# Variants of an antibody Fv against a BolA family regulator

The target was a BolA family transcriptional regulator from Nitrospira.

Target sequence: MAGKFLRTDRTSRGGLVITEETLTDYIRKGMPDAAVTVTDRTGTGDHLKVFVISSAFEGKTLLDRHRMIYQALDVPLKDGRIHALELTAKTPEETGKTSD

Starting Fv sequence: VH: EVQLVQSGAEVKKPGESLKISCKGSGYIFLLNNVGWVRQMPGKGLEWMGMILPLVSHTRYSPSFQGQVTISADKSITTAYLQWSSLKASDTAMYYCARELIEGSDVKLDPWGQGTLVTVSS VL: DIVMTQTPLSSPVTLGQPASISCRSSQSLLGLDGNSYLSWLQQRPGQPPRLLIYKASNRASGVPDRFSGSGAGTDFTLKISRVEAEDVGVYYCMQSFGDTLTFGGGTKVEIK

Backbone model:
Amino acid sequence: MAGKFLRTDRTSRGGLVITEETLTDYIRKGMPDAAVTVTDRTGTGDHLKVFVISSAFEGKTLLDRHRMIYQALDVPLKDGRIHALELTAKTPEETGKTSD
Amino acid sequence: EVQLVQSGAEVKKPGESLKISCKGSGYIFLLNNVGWVRQMPGKGLEWMGMILPLVSHTRYSPSFQGQVTISADKSITTAYLQWSSLKASDTAMYYCARELIEGSDVKLDPWGQGTLVTVSS
Amino acid sequence: DIVMTQTPLSSPVTLGQPASISCRSSQSLLGLDGNSYLSWLQQRPGQPPRLLIYKASNRASGVPDRFSGSGAGTDFTLKISRVEAEDVGVYYCMQSFGDTLTFGGGTKVEIK
């Protein structure tokens, strides 16, 4: 029996890298409606630009929105999967604005 | 107008504790990392580590892990570098710098004026 | 760690003449976006370092256009087209690609 319980077709990094899917899962635990885009320009997997759209940001200051995202990403920040993080946090209504 | 202003020079004896400071102004302190860089007399530059003040997240160079503590006081926009027990080999100039993350790059800009720490044995 | 090697160690230059400084990294600094994550810093005597160039070739704000950076991947060059008295100091390359930030050993530019 070589089913899913014994072998999986995925990469669980012993290195210090996070996938976009895993990062999105962290964010959606606290912000279930979040649309997340992750850009990895270096190719190292730990210098990330993360763009989050969520209604949870309605009525929140810039600092509060960033805190919400950092809190959601506390685990990969602490275990070193993320070294450099650039954030953009917007509500759905704010999409299409030019500021980053 | 973005500025980092460091505390003044220190003369210490081995075994003493020390905490030096770096006050940021003219930018959103909480959203930018503060890095610390050592320059030993007549030597080059060594990155020691950083703090992101908003959530007190720190990262250290392996060479400095366990040797120093980096912290911040968000209410006065100040980062700190701290030793529990100084050694003569800690004699150096210590700089803070803003780690600006743009386009996935980490830029050290601006730099503080430096704090000279002299530990005489 | 990514090792950064600078040459020369010292570059005495006649005032008004060009200077050229080389930096080599132990591994490629080339990102998937085509940028190389290499900076140049200037440290004048008795002063803190100052950012001159980022991403190999972009001048930081307020940096005169006599400073230019070039190169990609592992080999980089800083050029000063006409050295002025205020350009005396030590120049460092720095990589921002790896886990930590690391610096070259420095190149001293001086007027002969």

All structures and effects described here were computed, and none was measured by experiment.

## Trial 1: H:G103→D

The change H:G103→D in CDR-H3 strengthened the modelled interaction. (H: and L: mark the sequentially numbered heavy and light chains; target residues have no prefix.) Aspartate kept glycine's backbone hydrogen bond to E86 and added packing and a salt bridge with R41, while hydrogen bonds to H47 and T42 appeared elsewhere. These gains apparently outweighed placing a negative charge near E86, and the variant became the baseline.

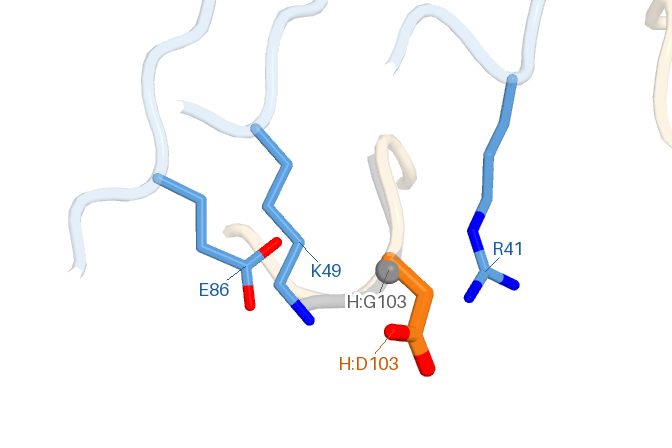
H:G103→D beside R41, K49 and E86, with the old side chain gray, the new one orange and target residues blue. Only one of the repeated predictions is pictured each time, with dashes for its possible hydrogen bonds; the text goes by what most predictions agree on, which may be fewer bonds.

## Trial 2: H:S104→Q

Predicted binding stayed about level with H:S104→Q in CDR-H3. Serine had touched R41 and hydrogen-bonded to the H47 backbone. Glutamine also reached T39, L48 and K49, bonding instead to D40, R41 and E86. The cost of ordering a longer side chain may have offset the added contacts. The baseline kept serine.

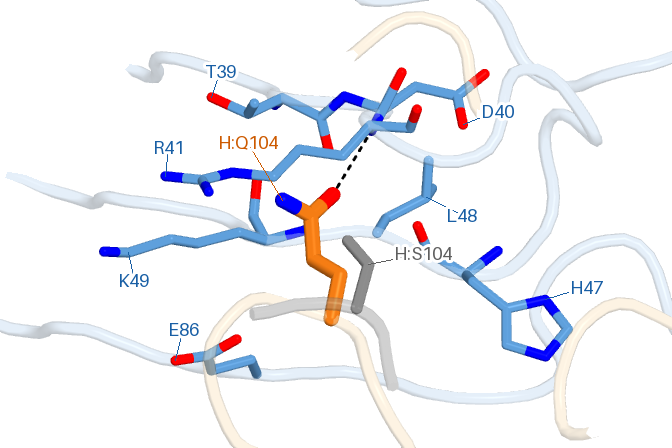
H:S104→Q among T39, D40, R41, H47, L48, K49 and E86.

## Trial 3: H:L31→D and L:F97→Q

Together, H:L31→D in CDR-H1 and L:F97→Q in CDR-L3 made the Fv far less likely to bind, by the model. Leucine had rested on the helical residues L62, L63 and H66, and phenylalanine on T42 and T44. The variant could not be placed reliably and was discarded. Making two hydrophobic contacts polar was a plausible cause, though their shares could not be separated.

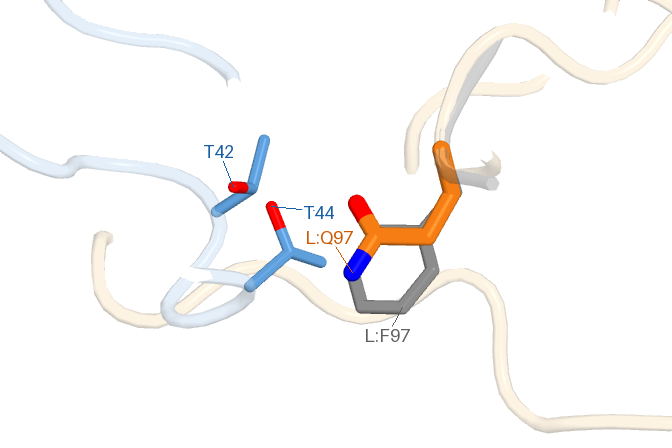
L:F97→Q near T42 and T44, with the variant laid onto the baseline pose.

## Trial 4: H:L52→R

H:L52→R in CDR-H2 was computed to be roughly neutral. Arginine preserved leucine's contact with Y70, reached L77 and hydrogen-bonded to the backbones of I82 and H83. Meanwhile, CDR-H3 lost some packing on R41 and a bond to H47, perhaps cancelling the gain. The change was not retained.

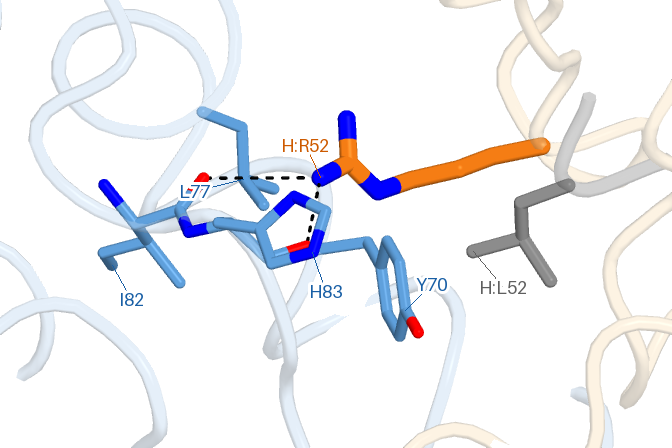
H:L52→R with Y70, L77, I82 and H83.

## Trial 5: L:Y37→H

The modelled interaction got weaker with L:Y37→H in CDR-L1. Tyrosine had lain against T42, whereas histidine only grazed R41 and T42, and CDR-H3 lost contacts with R41 and H47. The smaller ring probably filled the space beside this target loop less well, so tyrosine stayed.

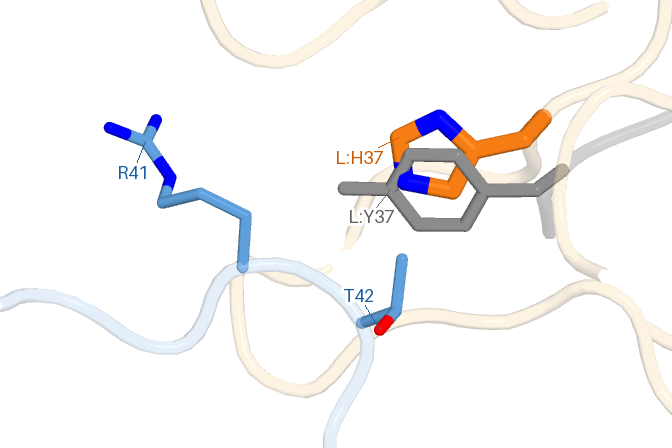
L:Y37→H next to R41 and T42.

## Trial 6: H:L31→F and L:Y37→P

Combining H:L31→F with L:Y37→P was computed to be highly unfavorable. No dependable pose emerged to show what became of their contacts with L62, L63, H66 and T42. Phenylalanine may have crowded the helix, or proline may have distorted CDR-L1 while removing its aromatic contact. Neither was kept.

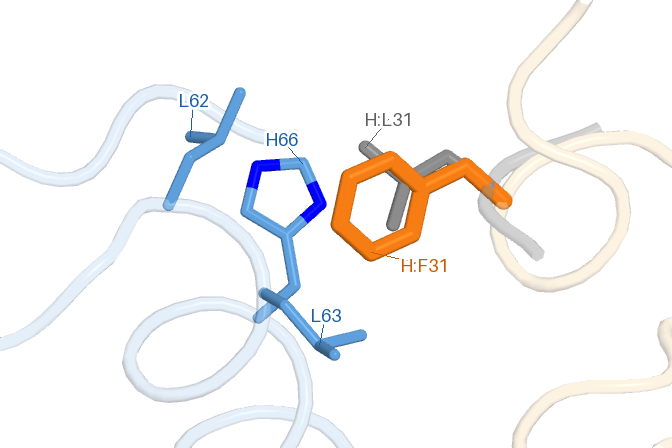
H:L31→F with L62, L63 and H66.

## Trial 7: L:F97→D

By the model, L:F97→D left the Fv less likely to bind. Packing on T42 and T44 gave way to a backbone hydrogen bond with R13, and other residues lost contacts with R41, T42 and H47. The ring seemed to help seat the threonine-bearing loop, a job poorly suited to a small charged group. Phenylalanine remained.

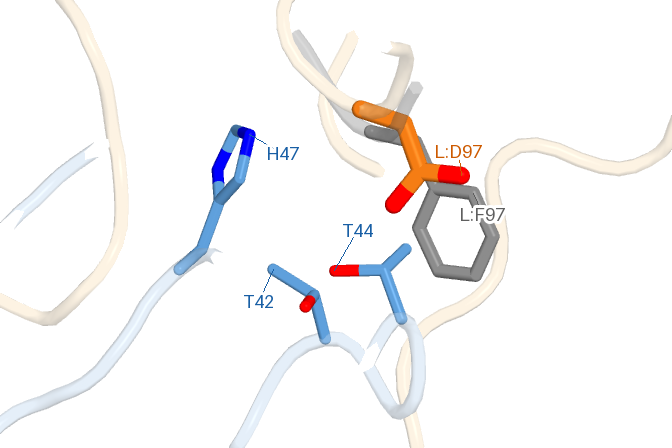
L:F97→D beside T42, T44 and H47.

## Trial 8: H:L52→I and H:V106→I

With H:L52→I and H:V106→I, the modelled interaction grew stronger. H:I52 met Y70 as leucine had. In CDR-H3, valine had scarcely reached H47 and A84, while isoleucine, one carbon larger, settled against both. H:H57 also gained contact with K78. Better filling at H:I106 was a reasonable explanation, but neither change was tested alone. Both entered the baseline.

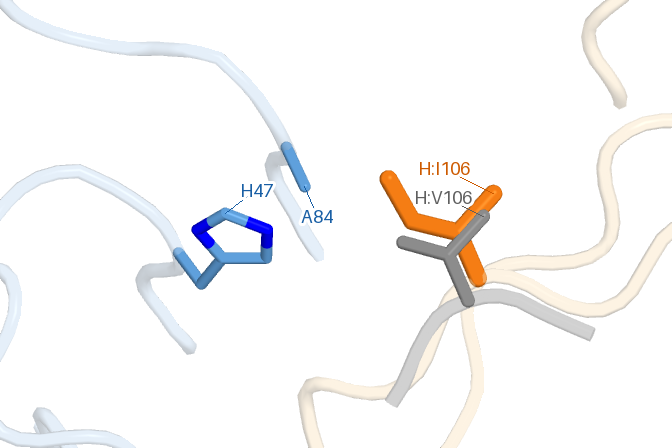
H:V106→I with H47 and A84.

## Trial 9: H:H57→Y and H:I101→D

The pair H:H57→Y in CDR-H2 and H:I101→D in CDR-H3 greatly weakened the modelled interaction. Tyrosine kept histidine's contacts with L77 and K78. Isoleucine had covered A84, L85 and E86 on a strand; aspartate lost the first two and put its charge near E86, although it formed a salt bridge with R41. Lost nonpolar packing and repulsion may have contributed, but tyrosine could not be cleared. The pair was dropped.

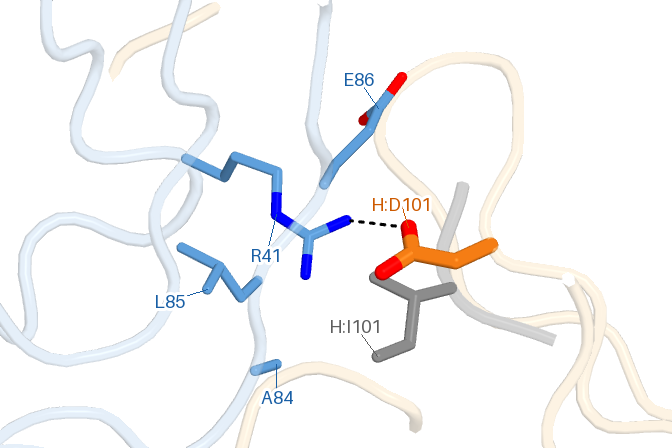
H:I101→D among R41, A84, L85 and E86.

## Trial 10: H:R59→M

H:R59→M in CDR-H2 was computed to be unfavorable. Both side chains leaned on H83, but the salt bridge between L:D99 and R13 disappeared. Arginine's charged, hydrogen-bonding tip may have supplied something that packing alone could not, and it was retained.

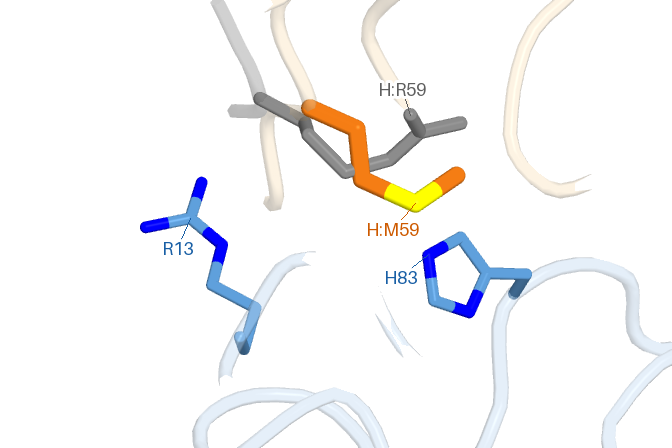
H:R59→M with R13 and H83.

## Trial 11: L:D99→G

After L:D99→G in CDR-L3, the Fv was more likely to bind, by the model. Aspartate had contacted H83 and formed a salt bridge with R13, but also lay near the acidic D46. Glycine merely brushed H83. Relief of repulsion, or added backbone freedom, presumably outweighed the lost contacts. This variant became the baseline.

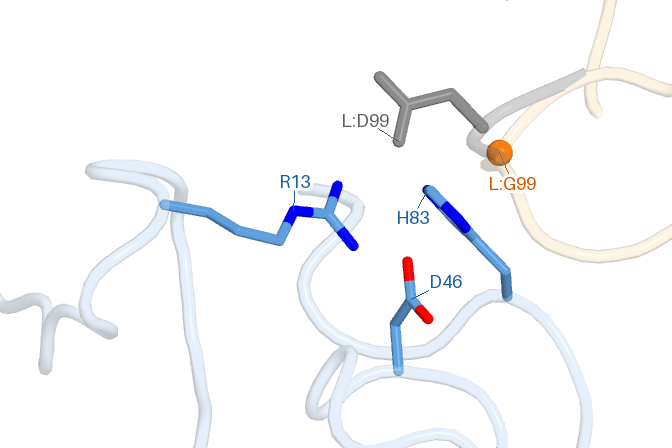
L:D99→G near R13, D46 and H83.

## Trial 12: H:L54→Q and H:I101→Y

A much weaker modelled interaction followed H:L54→Q in CDR-H2 with H:I101→Y. Leucine had spanned H66, R67 and Y70; glutamine kept only R67 and bonded to the L63 backbone. Tyrosine touched A84 and L85 but no longer E86, and H:I106 lost A84. Poorer packing on the helix, the strand or both could have been responsible. The baseline stood.

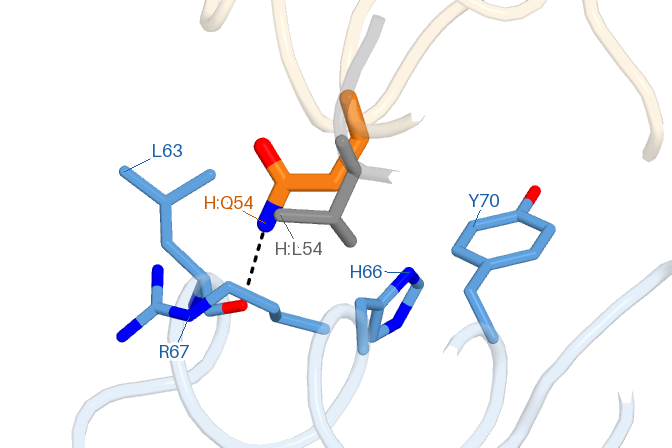
H:L54→Q beside L63, H66, R67 and Y70.

## Trial 13: H:I101→M

The single change H:I101→M made binding less likely in the model. Methionine retained A84 and E86 but lost L85, while H:D103 lost its bond to E86 and H:I106 its packing on A84. This suggested that the strand suited isoleucine's compact, branched shape as well as its hydrophobicity. Isoleucine stayed.

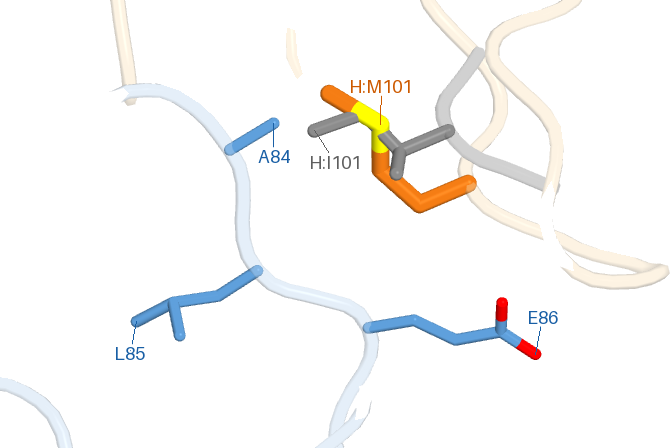
H:I101→M along A84, L85 and E86.

## Trial 14: H:H57→W

The computed effect of H:H57→W was unfavorable. Histidine touched only L77 in this baseline, whereas tryptophan touched both L77 and K78. The contacts did not explain the decline, and the change was set aside.

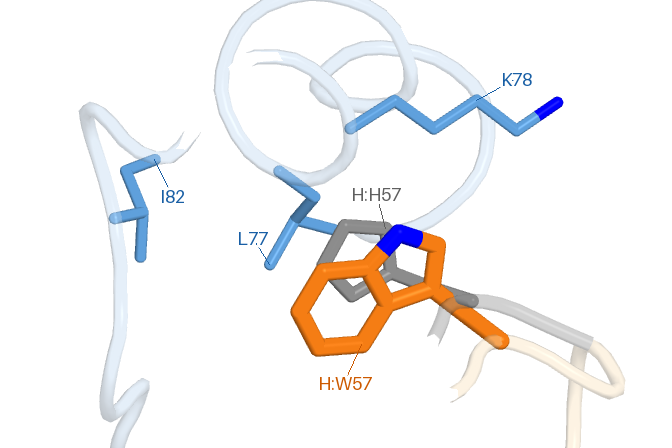
H:H57→W with L77, K78 and I82.

## Trial 15: H:L31→R and H:S104→I

Introducing H:L31→R and H:S104→I weakened the modelled interaction. Arginine held L62 and L63 but gave up H66. Isoleucine kept serine's contacts with R41 and E86 and added H47, L48 and K49, while H:I106 and L:S96 lost their contacts with H47. Charge on a nonpolar patch or crowding around H47 might have been the cause. Neither change was carried forward.

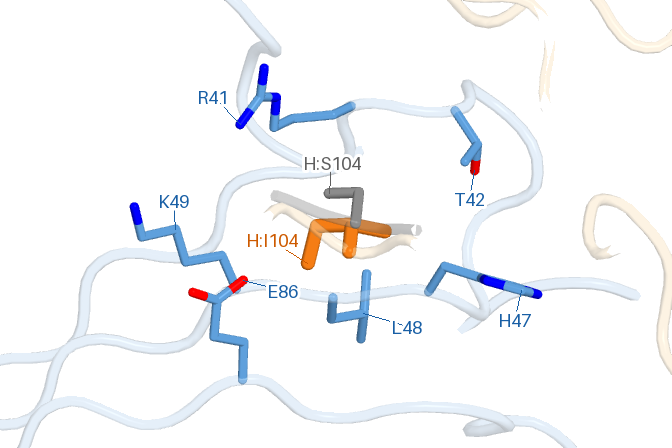
H:S104→I among R41, T42, H47, L48, K49 and E86.

## Trial 16: L:L32→I

L:L32→I in CDR-L1 left the modelled interaction essentially unchanged. Both residues touched G43 and made backbone-to-backbone hydrogen bonds with R41 and T42. Isoleucine added packing on those two residues, and bonds around H47 rearranged. The position appeared to act mainly through its backbone, and leucine was kept.

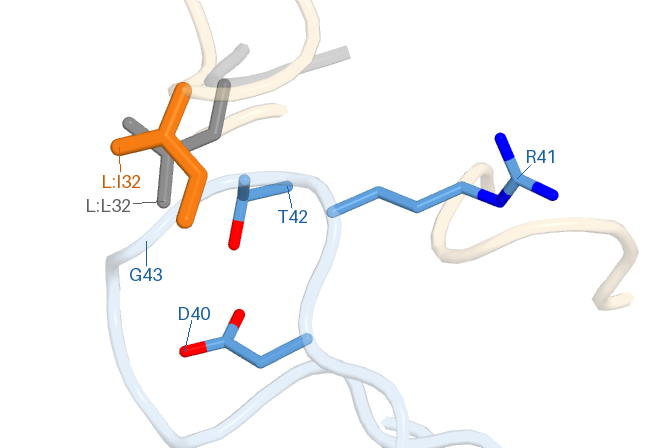
L:L32→I beside D40, R41, T42 and G43.

## The design with H:L52→I, H:G103→D, H:V106→I and L:D99→G

The best design carried these four changes and was far more likely to bind than the start, by the model, with a confidently predicted interface.

Final Fv sequence: VH: EVQLVQSGAEVKKPGESLKISCKGSGYIFLLNNVGWVRQMPGKGLEWMGMIIPLVSHTRYSPSFQGQVTISADKSITTAYLQWSSLKASDTAMYYCARELIEDSDIKLDPWGQGTLVTVSS VL: DIVMTQTPLSSPVTLGQPASISCRSSQSLLGLDGNSYLSWLQQRPGQPPRLLIYKASNRASGVPDRFSGSGAGTDFTLKISRVEAEDVGVYYCMQSFGGTLTFGGGTKVEIK

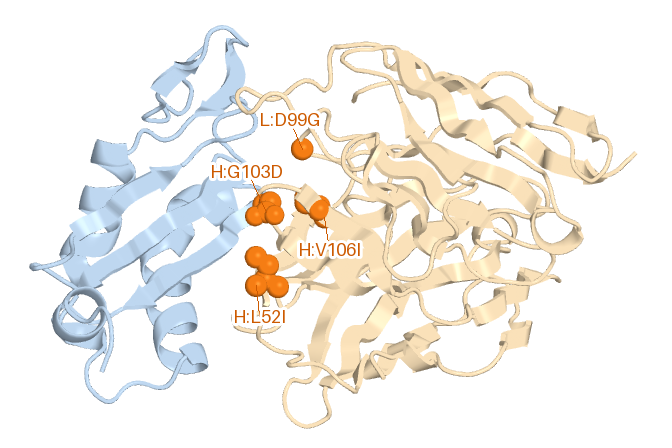
The final complex, with the target pale blue, the binder pale orange and side chains that differ from the start as orange spheres.

Against the target's helical surface from L62 to Y70, the predictions favored aliphatic side chains, supplied by H:L30, H:L31, H:I52, H:L54 and H:V55. The evidence for H:L31 and H:L54 came only from paired changes, H:L30 and H:V55 were never varied, and heavy position 52 tolerated arginine. The strand surface of H47 and A84 to E86 was best served by branched hydrophobic residues at H:I101 and, probably, H:I106.

Around the loop from R41 to T44, the favored arrangement was an acidic partner for R41 at H:D103, large aromatic rings at L:Y37 and L:F97, and backbone hydrogen bonds from L:L32 and L:D33. Near L77 and H83, the predictions preferred H:H57, H:R59 and L:G99.

They argued against placing an acid near D46, shrinking those aromatic rings, replacing H:I101 or enlarging H:H57. Extra contacts alone, as at heavy position 104, did not ensure stronger predicted binding.